# A nanobody against a MarR family regulator

The target is a DNA-binding transcriptional regulator of the MarR family, from Pseudomonadota. The site studied here was largely helical and offered both nonpolar and polar side chains.

Target sequence: MQTNNIGFLLTDIIRLMRREYSKSDLCMTPMQARALVYVSHCEGIRQVQLAEMLDIQPITLARLIDQLAEDELVERRPDPKDRRAYGLYLMDKSAPLLEKIDIEVKRVREKALQGLTEEQANALQGALSVMHKNLSTDLSL

Starting nanobody sequence: QVQLQESGGGLVQPGGSLRLSCAASGTELLLKNVGWYRQAPGKERELVASIISVVITNYAESVEGRFTISRDNVKNTLYLQMNSLKPEDTAMYYCRDDNTDSWGQGTQVTVSS

Predicted structure:
Amino acid sequence: MQTNNIGFLLTDIIRLMRREYSKSDLCMTPMQARALVYVSHCEGIRQVQLAEMLDIQPITLARLIDQLAEDELVERRPDPKDRRAYGLYLMDKSAPLLEKIDIEVKRVREKALQGLTEEQANALQGALSVMHKNLSTDLSL
Amino acid sequence: QVQLQESGGGLVQPGGSLRLSCAASGTELLLKNVGWYRQAPGKERELVASIISVVITNYAESVEGRFTISRDNVKNTLYLQMNSLKPEDTAMYYCRDDNTDSWGQGTQVTVSS
Repeated sequence: MQTNNIGFLLTDIIRLMRREYSKSDLCMTPMQARALVYVSHCEGIRQVQLAEMLDIQPITLARLIDQLAEDELVERRPDPKDRRAYGLYLMDKSAPLLEKIDIEVKRVREKALQGLTEEQANALQGALSVMHKNLSTDLSL
Repeated sequence: QVQLQESGGGLVQPGGSLRLSCAASGTELLLKNVGWYRQAPGKERELVASIISVVITNYAESVEGRFTISRDNVKNTLYLQMNSLKPEDTAMYYCRDDNTDSWGQGTQVTVSS
């Protein structure tokens, strides 16, 4: 049994899940959808923090946020603690798009987990959470 | 330096609801791995709910569907909404910042039956 193949398998599973998402009619890039989802969970997040979470350059994120702002999906609000910093917030127009994203996320998740029992799916989630914790112990502060 | 302060516990009848709050200072909860734990008398502390990787919520099987973890980034506060409470939910509830291994002092939840 070759357990050292976990990294390659995870990378390929992510690629395949992204291909499934591309079959949707969302008119958004995967990165735009991810950014919107992160903002929905963490309103007030600064662009530099979001860029770090998405593993992209701050300038790349700034362009992406400009696009989402032009589409009236997010807005920047000044941070009360630092006037030169902005937090990211949802605009009302994003709500129906986030519902569509949620539907697609669930569809792809169900397809990926097809054939697993509930116990197996829960065990998988638990194992991945432990792996995430192990890799997160040296977090930037 | 890091301080976590729980509130919102109390006595409630079975089937009732409570919302726990955990106000944080000396840390920003936004990007941290955070969670609620509980400890009943004579038992080990157990995970109830957590948020990891910003968007991933986890729940103990015994509370799934009844409890909801959330946070308010402006108030820097973590919440646990507890619905359909049962006597077995009686415990001291603790907030934890997993990244700094910081704990609050706890808030008591008692479901009398």

Residues are numbered sequentially along each chain, without an antibody numbering scheme. Every structure, and every verdict on whether binding rose, fell or held, came from computation rather than experiment.

In the starting model, the nanobody's CDR1 and CDR2 loops covered target Y38, H41, C42, I45, Q49 and M53, and CDR2 also reached target Q125, S129 and H132. Each mutant was built on and compared with the reference, the best design up to that point.

## The margins of the three loops

The first mutant was K32->R + N58->H. In CDR1, K32 had no lasting contact with the target, while N58 in CDR2 hydrogen-bonded to target Q125. Computed binding stayed about the same, and the reference was retained. Neither new side chain engaged the target, which suggests that the lost hydrogen bond had been worth little.

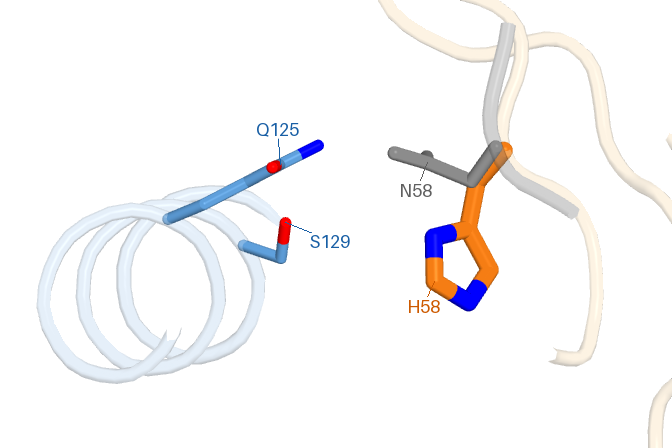
N58->H near target Q125 and S129, with the old side chain in gray, the new one in orange and target residues in blue. Each close-up shows one of several predicted models, with close polar atoms joined by dashes; some don't hold up in repeat predictions, and the text doesn't count them.

N99->T altered a CDR3 residue that only grazed target S136 and L139. It left predicted affinity essentially unchanged and was not kept. Threonine brushed target S136 and T137 just as lightly, so one small polar group had replaced another.

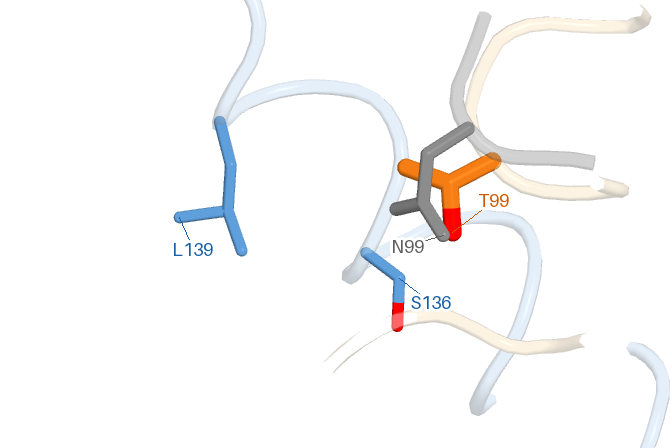
N99->T beside target S136 and L139.

L30->G removed a CDR1 side chain that lay against target C42 and I45. Computed binding went up, and this mutant became the reference. Glycine hardly reached C42, but binder L31 took over the contact with I45, and framework N73 gained a hydrogen bond to the backbone of target H41. Binder V54 lost touch with C42. The extra room and backbone freedom of glycine probably let the loop settle more comfortably.

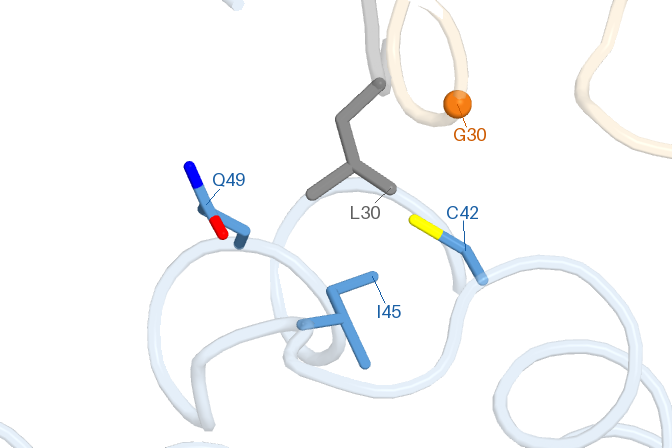
L30->G with target C42, I45 and Q49.

## CDR2 and the target helices

S53->T added a methyl group to a CDR2 serine that rested on target H132. The change was expected to reduce affinity, so serine stayed. Threonine met the same histidine and gained nothing. The contacts do not explain the drop, although branching next to the backbone may have suited this loop poorly.

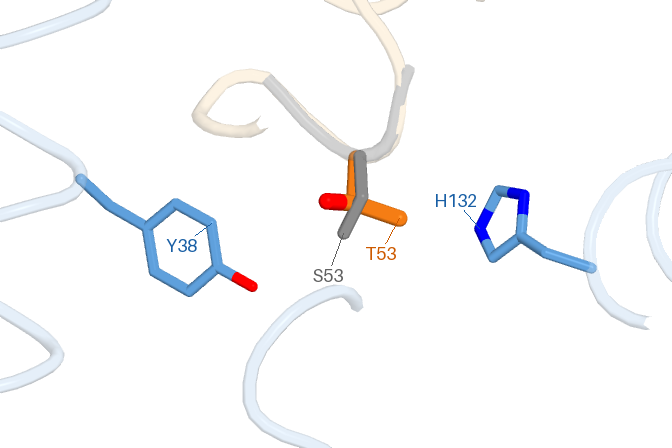
S53->T with target Y38 and H132.

Next came V54->L, at a CDR2 residue nestled against target Y38 and M53. Computed binding fell, and the change was discarded. Leucine had the same partners, so hydrophobicity alone was apparently not enough, and the compact shape of valine may have fitted better.

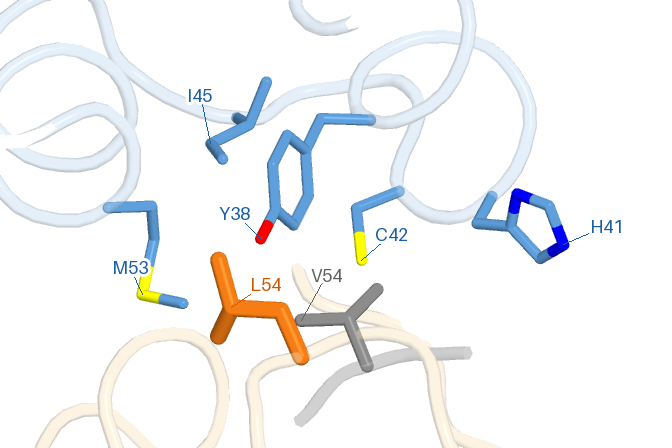
V54->L among target Y38, H41, C42, I45 and M53.

In N58->E + D98->E, the asparagine had been hydrogen-bonding to target Q125 and S129, while the CDR3 aspartate had no stable partner. Predicted affinity held level, and the reference stood. E58 kept the S129 bond and formed a salt bridge with target K133, whereas E98 remained unengaged. Binder R96 no longer sat near the like-charged K133, but binder N73 lost its bond to target H41. Exposed salt bridges often barely repay the cost of displacing water, which may have been the case here.

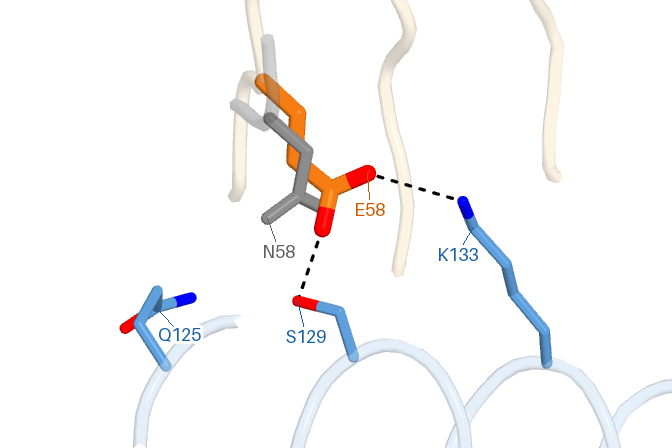
N58->E with target Q125, S129 and K133.

## CDR1 and CDR3

L31->Y + N99->H replaced a leucine lying against target I45 and Q49 and an asparagine that skimmed target L139. Modelled binding went down, and the pair was dropped. Y31 retained only Q49, and H99 found no partner. The nanobody also shifted, pulling its I52 and S53 away from target S129 and H132. That lost packing was a plausible cause, but it could not be assigned to either change alone.

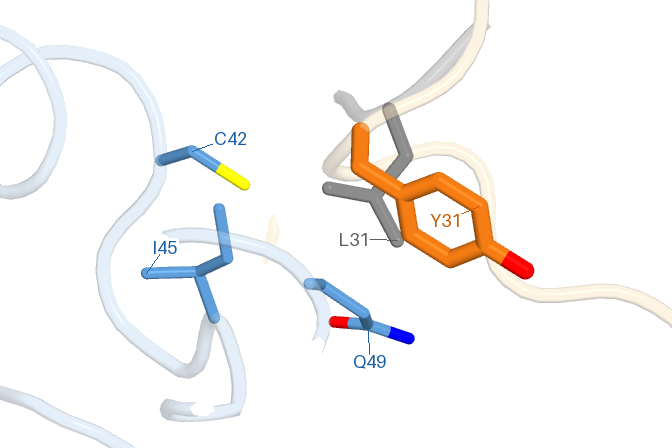
L31->Y with target C42, I45 and Q49.

L31->W put a larger ring in place of the same leucine, the neighbor of target I45 and Q49. It was expected neither to enhance nor to reduce affinity, so leucine remained. Tryptophan contacted Q49 but not I45. The position evidently had room for bulk without rewarding it.

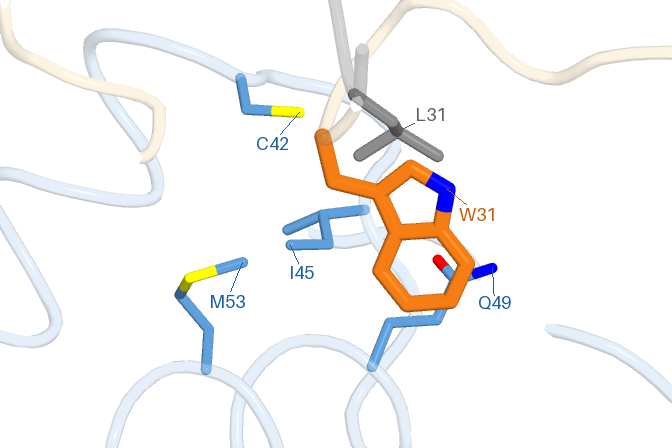
L31->W with target C42, I45, Q49 and M53.

K32->Y + N99->K changed the unengaged CDR1 lysine and the CDR3 asparagine at the edge of target L139. Computed binding rose, and both changes entered the reference. Y32 lay among target M53, H132, S136, L139 and L141, while K99 rested against target S140 and L141. Binder L31 also reached L141, although several older contacts were lost, including the bond from binder N58 to target Q125. The likely benefit was that an aromatic ring and the long hydrocarbon stem of lysine together covered the target's leucine-rich C-terminal tail. Neither change was tested separately.

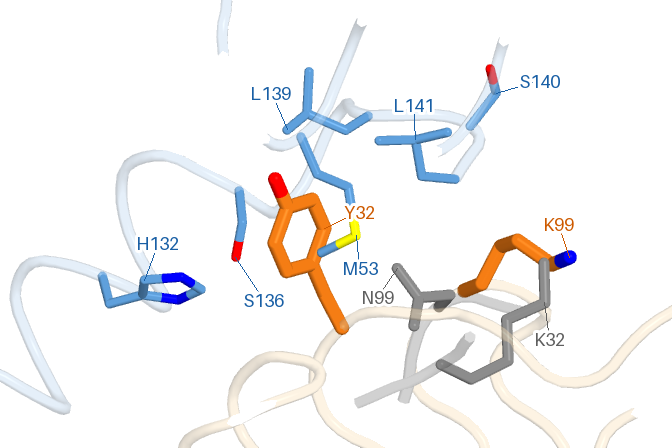
K32->Y + N99->K with target M53, H132, S136, L139, S140 and L141.

## The surface around target Y38 and M53

S53->N acted on a serine that now made only glancing contact with target Y38, M53 and H132. It was expected to enhance affinity and was carried forward. Asparagine formed a hydrogen bond to Y38. Its amide reaches farther than a serine or threonine hydroxyl, which probably helped it find this partner.

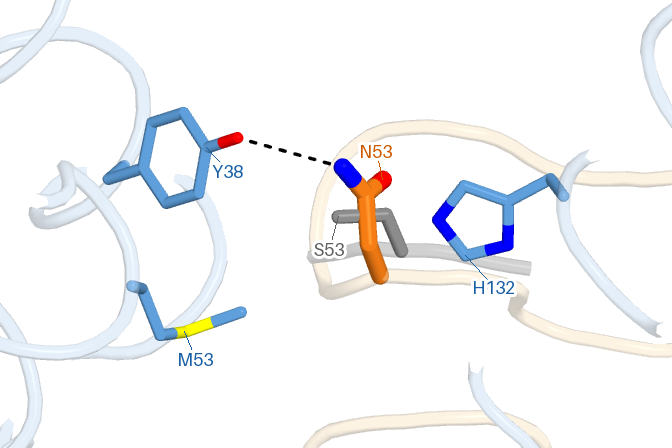
S53->N with target Y38, M53 and H132.

L31->P + V55->D changed a residue in each of CDR1 and CDR2. L31 contacted target I45, Q49, M53 and L141 and shared a backbone hydrogen bond with L141, while V55 sat against target V37, Y38 and H41. Computed binding dropped sharply, and the mutant was rejected. No reliable bound arrangement emerged, so there were no new contacts to read. Either change could have been responsible, since proline cannot donate a backbone hydrogen bond and aspartate would bring a charge onto a largely nonpolar patch.

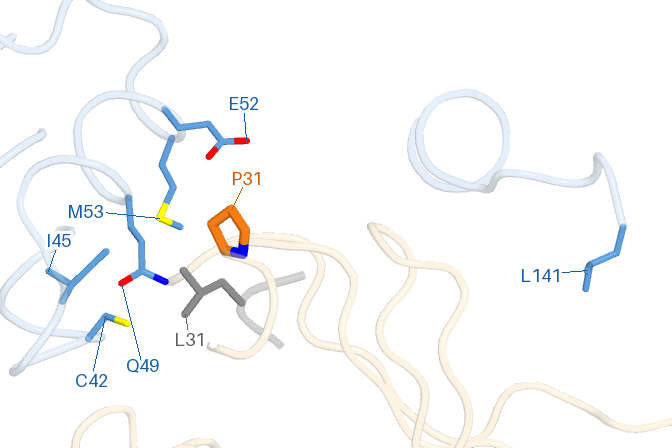
L31->P with target C42, I45, Q49, E52, M53 and L141.

In V54->T + T57->R, the valine had been surrounded by target Y38, H41, C42 and M53, and the CDR2 threonine had just brushed target Q125. Predicted affinity declined, leaving the reference in place. T54 kept only C42 and M53, and R57 grazed target H41. Binder Y32 also lost target M53 and H132, and the backbone bond from binder L31 disappeared. Threonine has the shape of valine but is polar, which may have loosened the packing, though the arginine could have contributed.

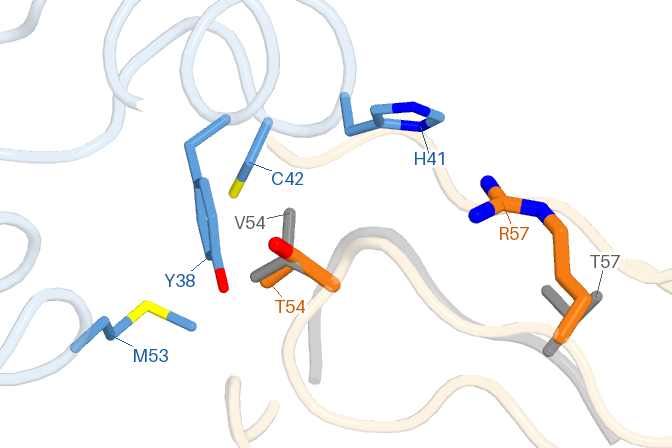
V54->T + T57->R with target Y38, H41, C42 and M53.

Y32->R + N58->E replaced the tyrosine lodged against target M53, H132, L139 and L141, along with an asparagine in faint contact with target S129. The pair was expected to reduce affinity greatly and was set aside. E58 hydrogen-bonded to S129, but R32 held on to nothing. Binder E28 lost its salt bridge with target R46 and its hydrogen bond to target Q49. Because E58 had been tolerated in an earlier mutant, loss of the ring was the likelier cause.

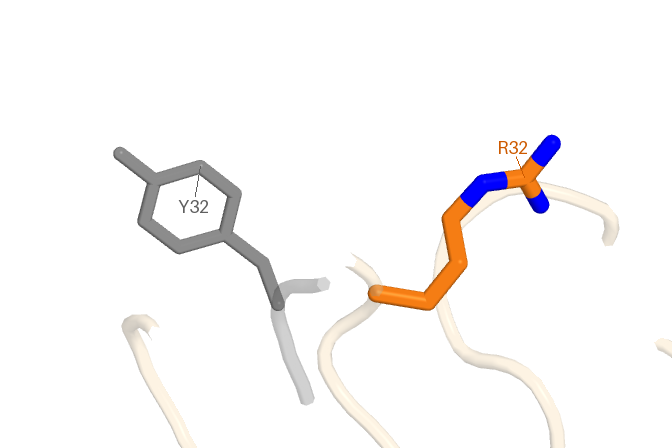
Y32->R, with the old binder laid onto the new pose and no target residue close enough to be drawn.

G30->F + V54->K changed the glycine, which only skimmed target L141, and the valine set among target Y38, H41, C42 and M53. Computed binding went far down, and neither change was kept. The prediction gave no trustworthy placement of the nanobody. A ring at position 30 could have crowded the loop, and lysine at 54 could have buried a charge, but this mutant could not separate the two.

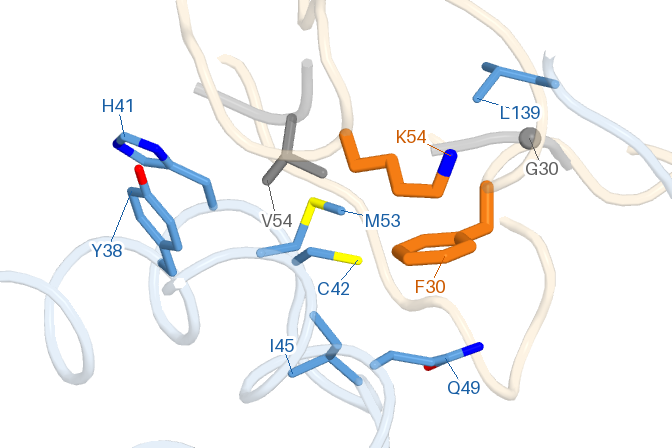
G30->F + V54->K with target Y38, H41, C42, I45, Q49, M53 and L139.

## CDR1 from target C42 to S136

N33->Y replaced a CDR1 asparagine that hydrogen-bonded to target S136. Computed binding showed no clear change, and the reference was retained. The tyrosine only brushed target K133. Binder N58 gained bonds to target Q125 and S129, while binder Y32 lost target H132 and binder V55 lost target V37. Gains and losses seemed to cancel.

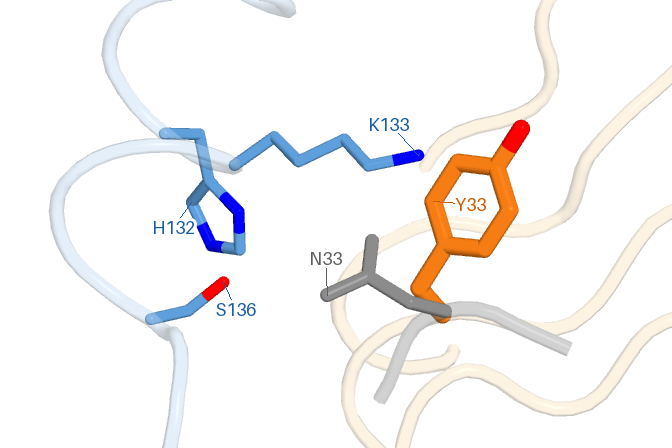
N33->Y with target H132, K133 and S136.

G30->F was then made alone, at the glycine lying just within reach of target L141. Predicted affinity fell steeply, so glycine stayed. Phenylalanine made no lasting contact, the nanobody moved, and binder L31 lost both its packing and its backbone bond with L141. This change was thus sufficient for a large predicted loss. Together with the result of removing leucine, it suggested that bulk here kept the neighboring residues from seating.

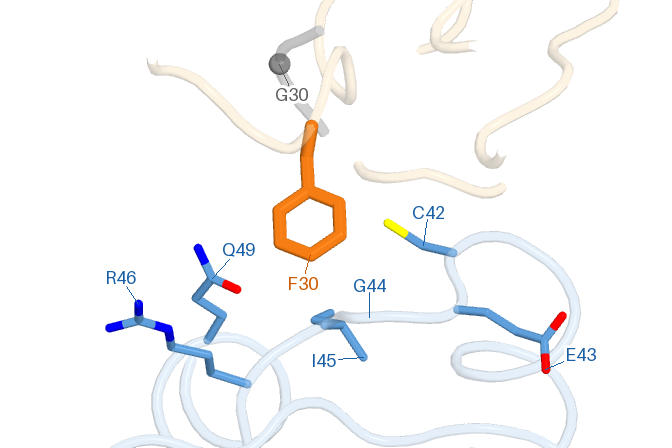
G30->F with target C42, E43, G44, I45, R46 and Q49, the old binder laid onto the new pose.

N33->Y + I56->V changed the asparagine bonded to target S136 and a CDR2 isoleucine with no regular target contact. This combination was expected to enhance affinity and became the reference. Y33 now lay against target H132 and K133, hydrogen-bonding to H132 and to the backbone of K133. V56 stayed clear of the target, while binder N53 lost its bond to target Y38 and binder K99 left target S140. Since Y33 alone had been neutral, the smaller valine may have helped it seat indirectly, though the contacts did not show how.

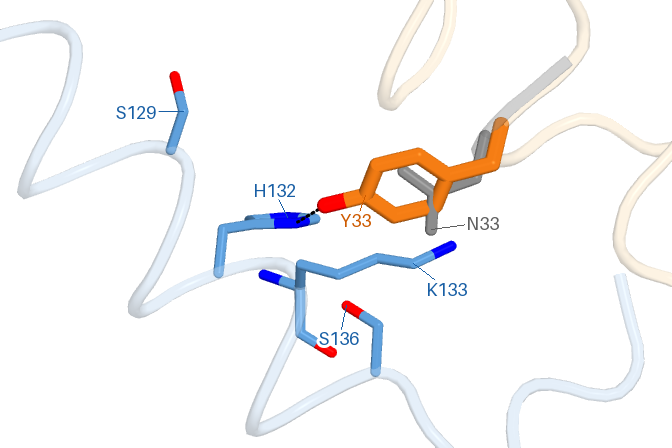
N33->Y with target S129, H132, K133 and S136.

L31->N + Y32->M replaced the leucine against target I45, Q49, M53 and L141 and the tyrosine against target M53, H132, L139 and L141. Computed binding went down by a wide margin, and the mutant was discarded. N31 kept only M53, M32 touched only target S136, and binder Y33 lost its hold on target H132. New CDR2 hydrogen bonds to target Y38 and Q125 did not compensate, probably because so much nonpolar contact had gone.

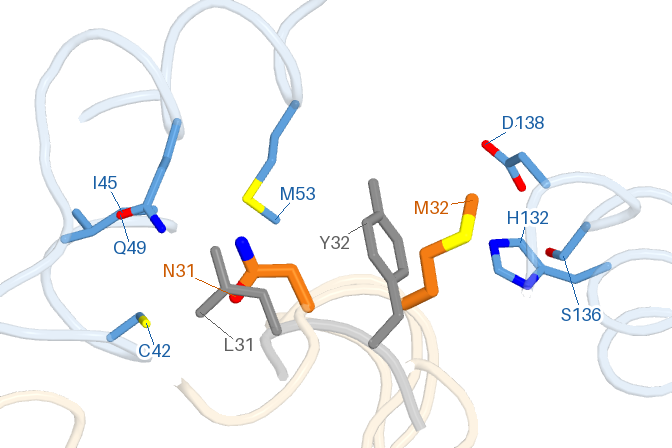
L31->N + Y32->M with target C42, I45, Q49, M53, H132, S136 and D138.

## The whole interface

The best design overall carried L30->G + K32->Y + N33->Y + S53->N + I56->V + N99->K. Its computed binding was far better than that of the starting nanobody, and its interface was predicted with confidence.

Final nanobody sequence: QVQLQESGGGLVQPGGSLRLSCAASGTELGLYYVGWYRQAPGKERELVASIINVVVTNYAESVEGRFTISRDNVKNTLYLQMNSLKPEDTAMYYCRDDKTDSWGQGTQVTVSS

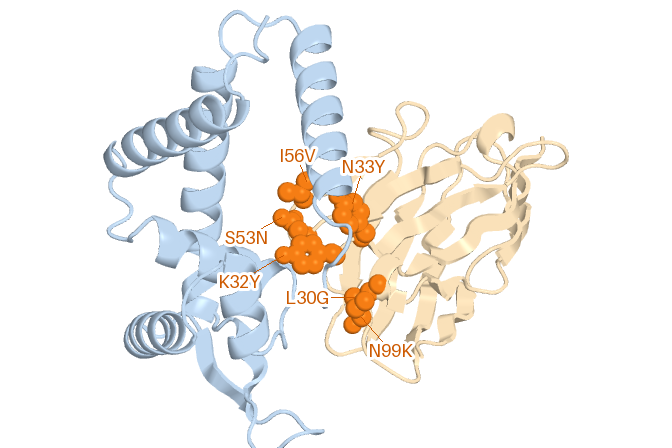
The whole final complex, with the target in pale blue, the binder in pale orange and side chains that differ from the start as orange spheres.

The predictions favored an interface carried by binder positions 31 to 33, 54 and 55. Leucine at 31 and tyrosine at 32 covered target M53 and the tail around L141, with glycine at 30 apparently giving them room. Tyrosine at 33 engaged target H132 and K133, but helped only alongside valine at 56. Compact, nonpolar valines at 54 and 55 suited the patch around target Y38 and H41. Asparagine was preferred at 53, although its hydrogen bond did not persist, and lysine at 99 came in together with Y32. Binder E28 and D98 added salt bridges to target R46 and K133, though their worth was never isolated.

The predictions argued against bulk at binder position 30, threonine at 53 and leucine at 54. Mutants that placed charged or small polar side chains at 31, 32, 54 or 55 also fared poorly, always with a second change present. Extra polar contacts around position 58 brought no evident gain, so the models favored preserving the close nonpolar fit first.